The target is an archaeal lipoate–protein ligase (Thermoprotei): MVERMEIVKRIPGGKTLKVEVELEKGIIKKVVFSGDFFAYPPEVFEELEESLRYTRIEEIEEKIRKYHGKIALLGLSLEDIISTLKELLELS

The starting design was this 79-residue helical minibinder: QRRRFRRVWRRLPRRLRRRLFRALRALQREDISRRERRRALRELERIKDEILNNPEIPPPDEQEDVIEMFGGIRAAALQ

Predicted structure:
Amino acid sequence: MVERMEIVKRIPGGKTLKVEVELEKGIIKKVVFSGDFFAYPPEVFEELEESLRYTRIEEIEEKIRKYHGKIALLGLSLEDIISTLKELLELS
Amino acid sequence: QRRRFRRVWRRLPRRLRRRLFRALRALQREDISRRERRRALRELERIKDEILNNPEIPPPDEQEDVIEMFGGIRAAALQ
């Protein structure tokens, strides 16, 4: 059974991050990051989301960190994305 | 609203894509100086104008989204 979970978090500095995850047996089936932050280039940010499909929850930090320097983020950081996703997955 | 995936951001000419990325990376820096920030914000304004003055870049239904997005970028950079 696929579990669908979400968390909405106000990041320091006033921006909002929403994380939606589809999870099955400790494996991410899909993740979407949204909110009032800006990420550029959009195709690289989509690559980040796609890279997390079928990823074990223990491996998410390593995969996300590979995008350091490849995405310009305003309103939040890659660390905000990592910590928020980890928080959501701990609720499962 | 899922603004980060608007079609306009995918279609920018290569020159504008490079300028936008560099300006955003500069604004992302925690150690950016006040003068560097002002320069980056002026560059973003010039990029916005080039986008809005080229009818081939944003479809008519996305022009307001471009204006709102650059306003949001400016607000984020000034916090």
């Amino acid at each position: 059974m696929v579990e669908r979970m979400e968390i909405v978090k106000r990041i320091p500095g006033g921006k909002t991050l929403k994380v939606e995850v589809e999870l099955e047996k400790g494996i991410i089936k899909k993740v979407v990051f949204s909110g009032d932050f800006f990420a550029y280039p959009p195709e690289v940010f989509e690559e980040l989301e796609e890279s997390l499909r079928y990823t074990r929850i223990e491996e998410i930090e390593e995969k996300i960190r590979k995008y350091h320097g490849k995405i310009a983020l305003l309103g939040l950081s890659l660390e905000d994305i990592i910590s928020t996703l980890k928080e959501l997955l701990e609720l499962s | 609203q899922r603004r980060r995936f608007r079609r306009v951001w995918r279609r920018l000419p290569r020159r504008l894509r490079r300028r936008l990325f560099r300006a955003l990376r500069a604004l992302q820096r925690e150690d950016i100086s006040r003068r560097e920030r002002r320069r980056a914000l002026r560059e973003l304004e010039r990029i916005k104008d080039e986008i809005l003055n080229n009818p081939e870049i944003p479809p008519p239904d996305e022009q307001e989204d471009v204006i709102e997005m650059f306003g949001g970028i400016r607000a984020a950079a000034l916090q």

The site centers on target residues Phe37 to Pro42, a stretch rich in aromatic rings. On one side lies a helix bearing Glu43, Phe45, Glu46 and Glu49, and on the other a segment running from Gly69 to Leu74. The binder faced this surface with its first, second and fourth helices. All structures and binding changes here were computed, and none was measured.

## Variant 1: Position 73

The predicted effect of replacing Ile73 with Val, in the binder's fourth helix, was negative. Isoleucine had packed against the target's Phe38 and Leu74. Valine, one carbon shorter, kept only Phe38, while the binder's Ala76 picked up Leu74. The smaller side chain may have filled this greasy patch less well, and the starting design stayed.

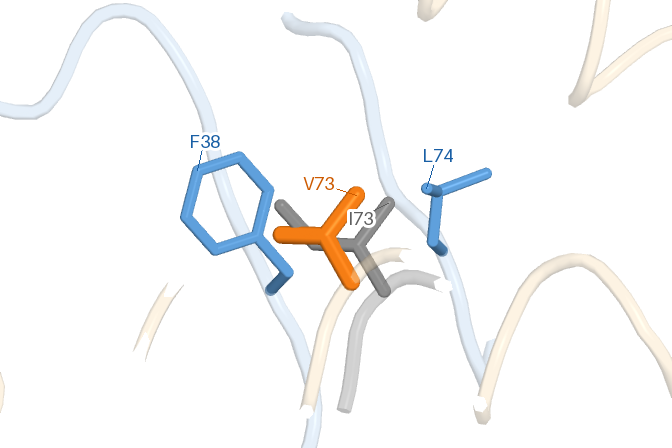
Ile73 to Val beside target Phe38 and Leu74, with the old side chain in gray, the new in orange and target residues in blue. In every panel, a dashed line is a polar contact in that particular model; the description keeps to bonds found in a majority of the models.

## Variant 2: Positions 28, 76 and 79

The model suggested that Gln28 to Phe, Ala76 to Thr and Gln79 to His together greatly loosened binding. Gln28, in the second helix, had rested on the target's Ala72 and hydrogen-bonded to its Leu73 backbone; the other two had only grazed the target. Phenylalanine adds bulk and cannot make that bond, but with no reliable binding pose, the cause stayed uncertain.

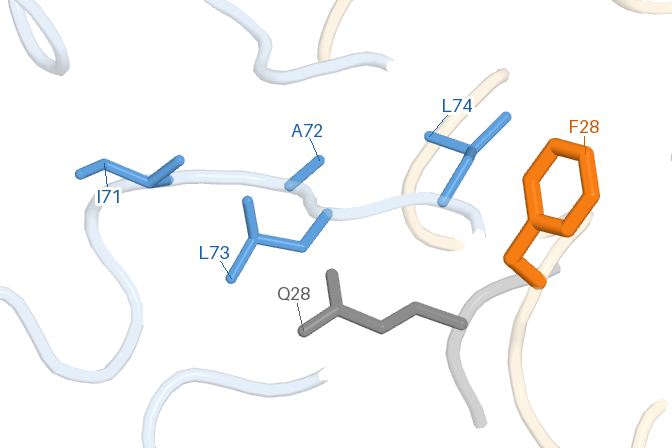
Gln28 to Phe beside target residues Ile71 to Leu74.

## Variant 3: Positions 17, 27 and 69

The variant with Arg17 to Phe, Leu27 to Lys and Met69 to Arg was expected to bind far less avidly than the starting design, and it found no convincing pose. It removed Arg17's salt bridge to the target's Glu43 and put positive charges where Leu27 had brushed target Leu74 and Met69 had packed on target Phe38. Any of these could have been costly.

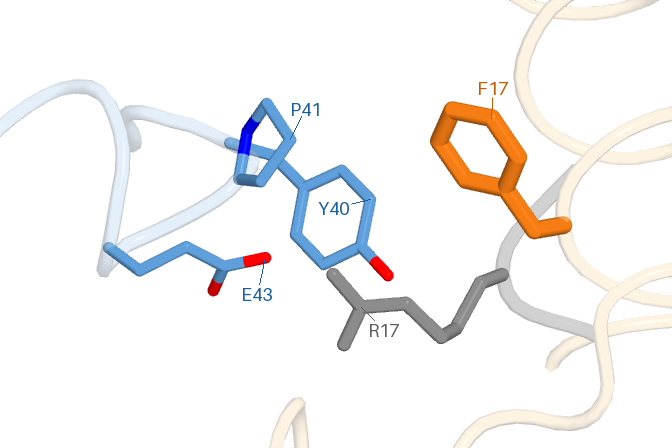
Arg17 to Phe, laid onto the earlier pose, near target Tyr40, Pro41 and Glu43.

## Variant 4: Positions 2, 9 and 21

With Arg2 to Phe, Trp9 to Phe and Phe21 to Trp included, the binder was predicted to outbind the starting design. Arg2, in the first helix, had hardly touched the target, whereas Phe2 nestled against its Phe37, Phe38, Ala39, Pro42 and Phe45. Phe9 kept target Phe38 and Pro42 and added Tyr40. In the second helix, Trp21 held its predecessor's contacts, from target Tyr40 to Ala72, and also reached Gly69.

The binder's Arg3 now bonded to the target's Phe33 backbone and Glu49, though Gln28 lost its hydrogen bond. Fuller burial of nonpolar surface probably helped, but no single replacement can be credited. All three were carried forward.

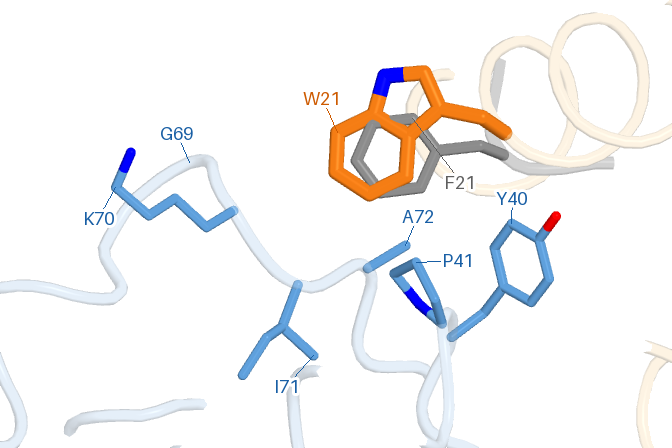
Phe21 to Trp among target Tyr40, Pro41 and Gly69 to Ala72.

## Variant 5: Positions 3, 9 and 24

Following Arg3 to Val, Phe9 to Ile and Leu24 to Arg, the modeled complex was far less stable than that of the best design so far, with no dependable pose. Valine could not reproduce Arg3's polar bonds, and isoleucine lacked the ring that had lain against target Phe38, Tyr40 and Pro42. Arginine brought a charge to where Leu24 had met target Tyr40 and Leu74.

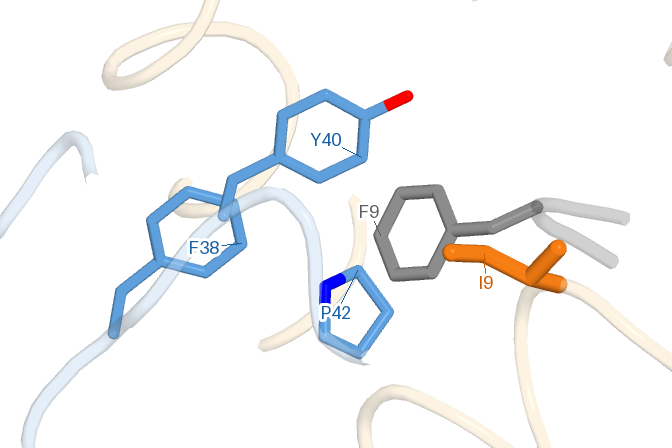
Phe9 to Ile beside target Phe38, Tyr40 and Pro42.

## Variant 6: Position 28

The computed effect of Gln28 to Ala was positive. Glutamine had packed on the target's Ala72 and Leu73, while alanine only skimmed Leu73 and Leu74, and two contacts elsewhere disappeared. The contacts do not explain the gain. Alanine favors helices, and a small side chain may simply sit more easily here. Ala28 was kept.

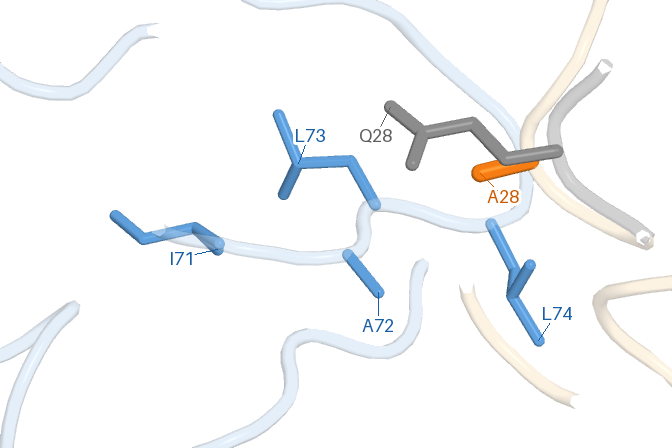
Gln28 to Ala beside target residues Ile71 to Leu74.

## Variant 7: Positions 2, 5 and 77

Modeling indicated that Phe2 to Leu, Phe5 to Leu and Ala77 to Gly sharply loosened binding. Leu2 slipped from Phe2's aromatic pocket and merely grazed target Pro42 and Glu46. The binder's Arg3 also lost its bond to target Phe33, and Phe9 lost target Phe38. Positions 5 and 77 stayed marginal, so position 2 was the likeliest cause, although glycine can also weaken a helix.

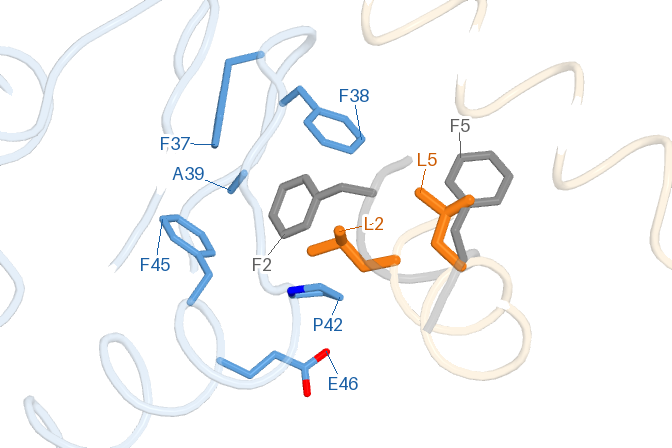
Phe2 to Leu and Phe5 to Leu near target Phe37, Phe38, Pro42 and Phe45.

## Variant 8: Positions 17, 20 and 27

The variant carrying Arg17 to Asp, Leu20 to Ile and Leu27 to Phe was predicted to bind much less avidly, and could not be placed with confidence. Of these second-helix residues, only Leu20 had packed firmly, against target Tyr40. Isoleucine's different branching may have spoiled that fit, or aspartate may have been repelled by the target's nearby Glu43.

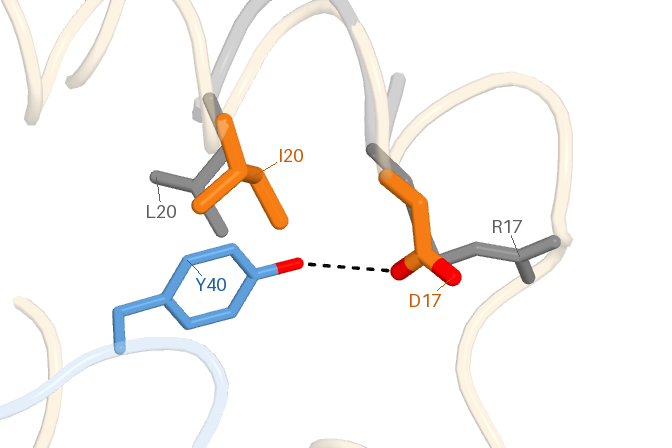
Leu20 to Ile and Arg17 to Asp beside target Tyr40.

## Variant 9: Position 75

With Ala75 to Asp, the binder was expected to track the best design so far closely. This fourth-helix position went from brushing the target's Lys15 to hydrogen-bonding with it through the binder's backbone, which needs no particular side chain. No salt bridge appeared, and alanine stayed.

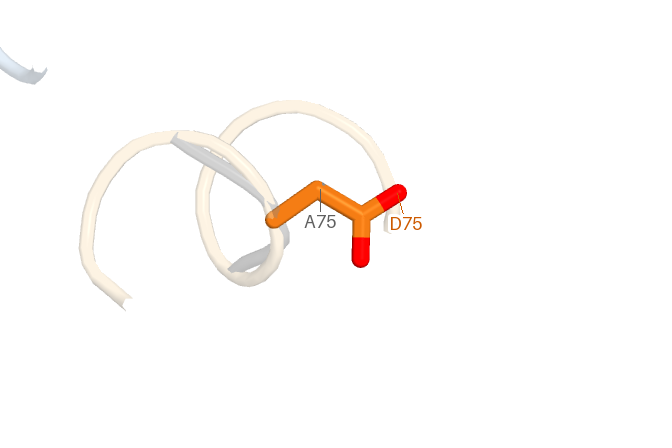
Ala75 to Asp, with no target residue close enough to draw.

## Variant 10: Positions 5, 41 and 72

After Phe5 to Tyr, Leu41 to Phe and Gly72 to Ser, the computed complex was more stable. Tyr5 and Ser72 both packed on the target's Phe38, which Phe5 had only grazed and Gly72 had not held at all. The binder's Arg25 gained target Gly69 and Ala72, and Ala76 gained target Phe37. Position 41, in the third helix, had no lasting target contact before or after. Enclosing Phe38 more fully was a plausible benefit, and the three went forward together.

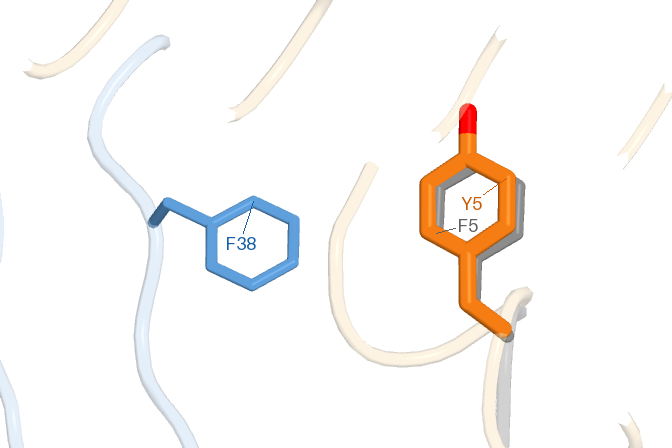
Phe5 to Tyr beside target Phe38.

## Variant 11: Position 78

The predicted effect of Leu78 to Phe was neutral. Near the binder's tail, a glancing contact with target Lys15 became a hydrogen bond from the binder's backbone. The ring itself found nothing to pack against, and leucine was retained.

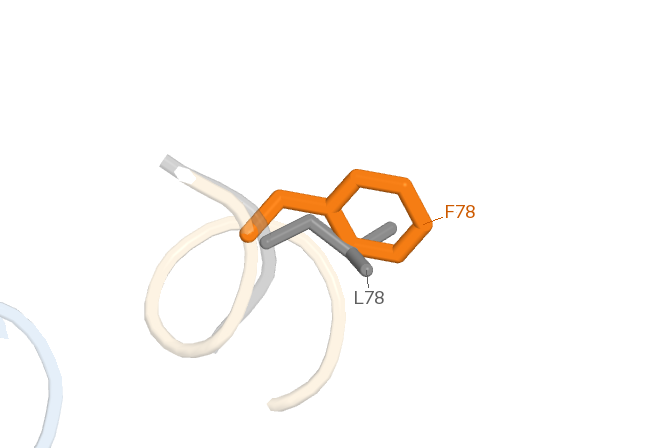
Leu78 to Phe, with no target residue within drawing range.

## Variant 12: Positions 24, 73 and 76

The model suggested that Leu24 to Glu, Ile73 to Glu and Ala76 to Arg severely weakened binding, leaving no trustworthy pose. Leu24 had covered target Tyr40, Ile73 had covered Phe38, and Ala76 had fitted against Phe37, Phe38 and Leu74. Charged groups are costly to pull out of water, and this nonpolar surface probably offered little in return.

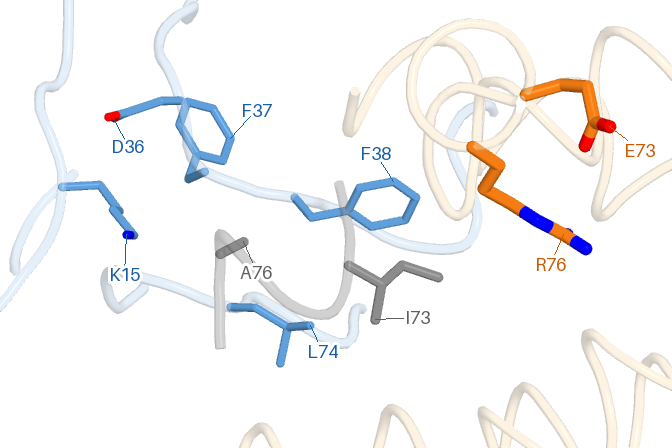
Ala76 to Arg and Ile73 to Glu, laid onto the earlier pose, near target Phe37, Phe38 and Leu74.

## Variant 13: Position 75

The Ala75 to Leu variant was expected to bind about as well as the best design so far. The backbone bond to target Lys15, which alanine was by now making too, persisted, and the binder's Gln1 gained a bond to target Gly35. As with aspartate, the side chain seemed to matter little, and alanine remained.

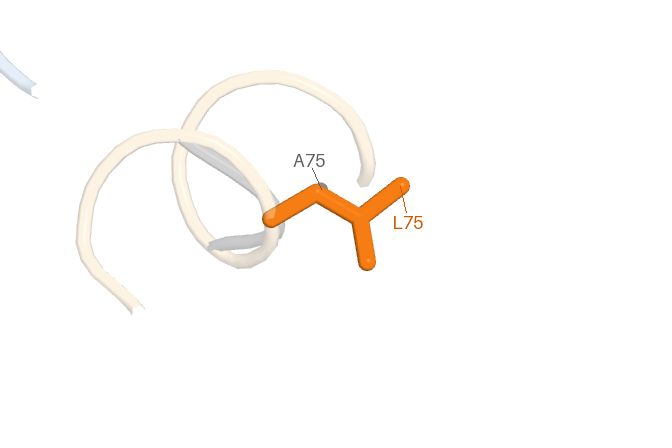
Ala75 to Leu, with no target residue near enough to show.

## Variant 14: Positions 2, 77 and 78

With Phe2 to Tyr, Ala77 to Arg and Leu78 to Met, the binder was predicted to underperform the best design so far by a wide margin. Tyr2 kept target Pro42 and Phe45 and hydrogen-bonded to Glu49, but gave up Phe37, Phe38 and Ala39. Its hydroxyl may have drawn the ring out of the pocket. Positions 77 and 78 were peripheral, but the binder's Arg3 lost target Glu46, and Arg25 lost its packing.

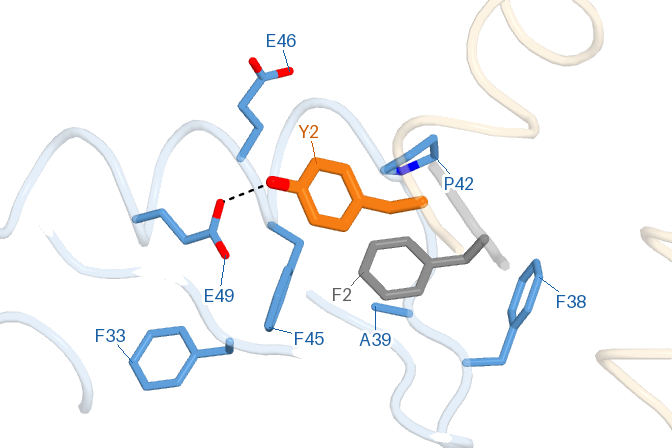
Phe2 to Tyr near target Phe38, Pro42, Phe45 and Glu49.

## Variant 15: Positions 3, 73 and 76

Following Arg3 to Ile, Ile73 to Val and Ala76 to Leu, the modeled complex was less stable. Ile3 lost arginine's bond to the target's Phe33 backbone and its salt bridges to Glu46 and Glu49. Leu76 added target Lys15, while the binder's Ser72 left Phe38. Val73 did reach target Leu74 this time, so missing that contact is no general explanation for valine's showing. The lost polar anchor may have outweighed the extra packing.

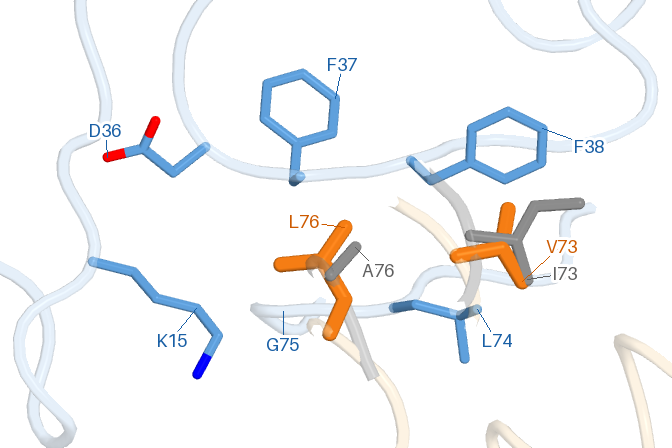
Ala76 to Leu and Ile73 to Val near target Lys15, Phe37, Phe38 and Leu74.

## Variant 16: Position 25

The computed effect of Arg25 to Lys, in the second helix, was neutral. Arginine had leaned on the target's Gly69 and Ala72, and lysine scarcely touched them, suggesting that this edge contact contributed little. Arginine stayed.

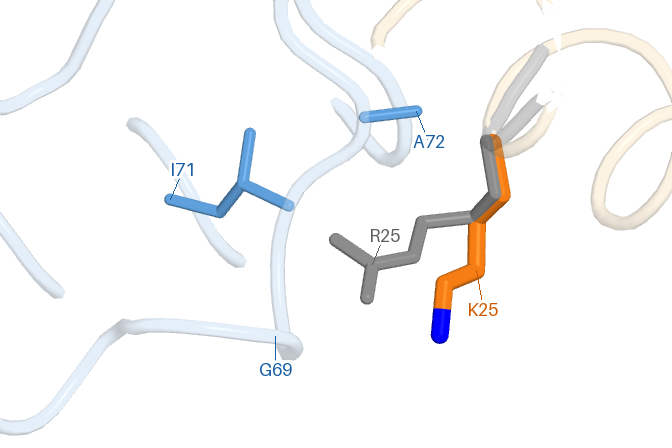
Arg25 to Lys beside target Gly69, Ile71 and Ala72.

## Variant 17: Positions 2, 3 and 78

Modeling indicated that Phe2 to Glu, Arg3 to Glu and Leu78 to Phe loosened binding. Neither glutamate held onto the target, consistent with their poor match to an aromatic pocket and an acidic helix. Phe78, neutral on its own, again made a backbone bond to target Lys15. The binder's Gln1 and Arg6 found new contacts, but these do not clearly explain why the drop was milder than in variants 7 and 14.

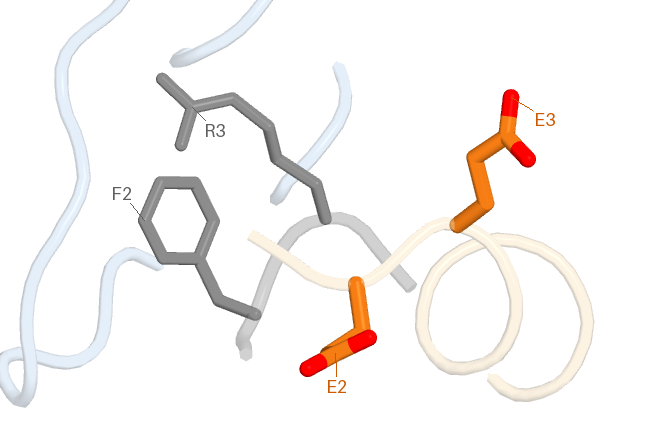
Phe2 to Glu and Arg3 to Glu, with the old binder laid onto the new pose and no target residue close enough to draw.

## Variant 18: Positions 25, 73 and 77

The variant with Arg25 to Met, Ile73 to Leu and Ala77 to Val was expected to bind less avidly than the best design so far. Met25 kept target Gly69 and Ala72, Leu73 kept target Phe38, and Val77 packed on target Leu74. However, the binder's Ala76 lost target Phe37 and Phe38, perhaps because the reshaped neighbors shifted the fourth helix.

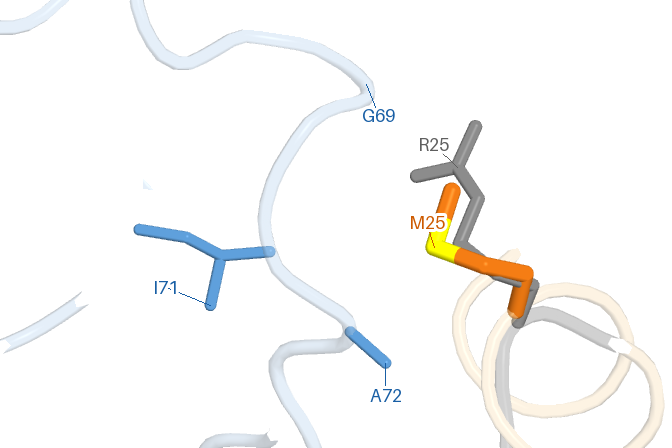
Arg25 to Met beside target Gly69, Ile71 and Ala72.

## What the target wants

The best design overall was variant 10, predicted to bind far better than the start, with a confidently modeled interface. It combined Phe2, Tyr5, Phe9, Trp21, Ala28, Phe41 and Ser72: QFRRYRRVFRRLPRRLRRRLWRALRALAREDISRRERRRAFRELERIKDEILNNPEIPPPDEQEDVIEMFGSIRAAALQ

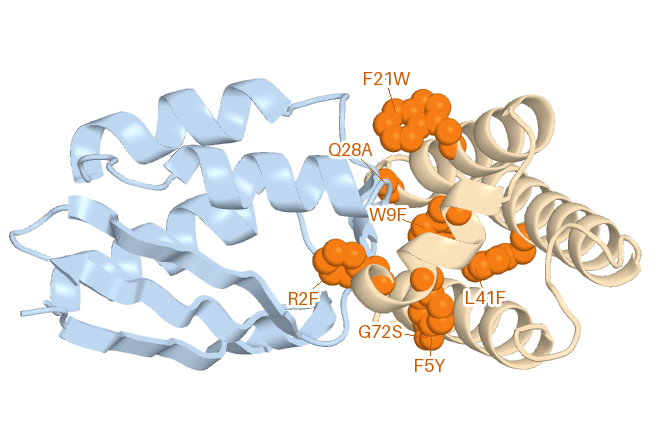
The final complex, with the target in pale blue, the binder in pale orange and the changed side chains as orange spheres.

The predictions favor a binder that surrounds the target's Phe38 and Tyr40. Binder positions 2, 5, 9 and 21 suited aromatic rings, with phenylalanine at 2 filling the pocket beside target Phe45. The binder's Leu20 and Leu24 covered Tyr40, while Met69, Ser72, Ile73 and Ala76 closed around Phe38. At the acidic rim, the models favor positive charge, with binder Arg3 and Arg6 both pairing with target Glu46 and Arg3 also with Glu49.

A small side chain was preferred at binder position 28, while 25, 75 and 78 tolerated the single replacements tried. The predictions argue against charges on the nonpolar face and against replacing the binder's Phe2, Arg3 or Ile73. Most of those warnings came from combined replacements, so they are less certain for any one position.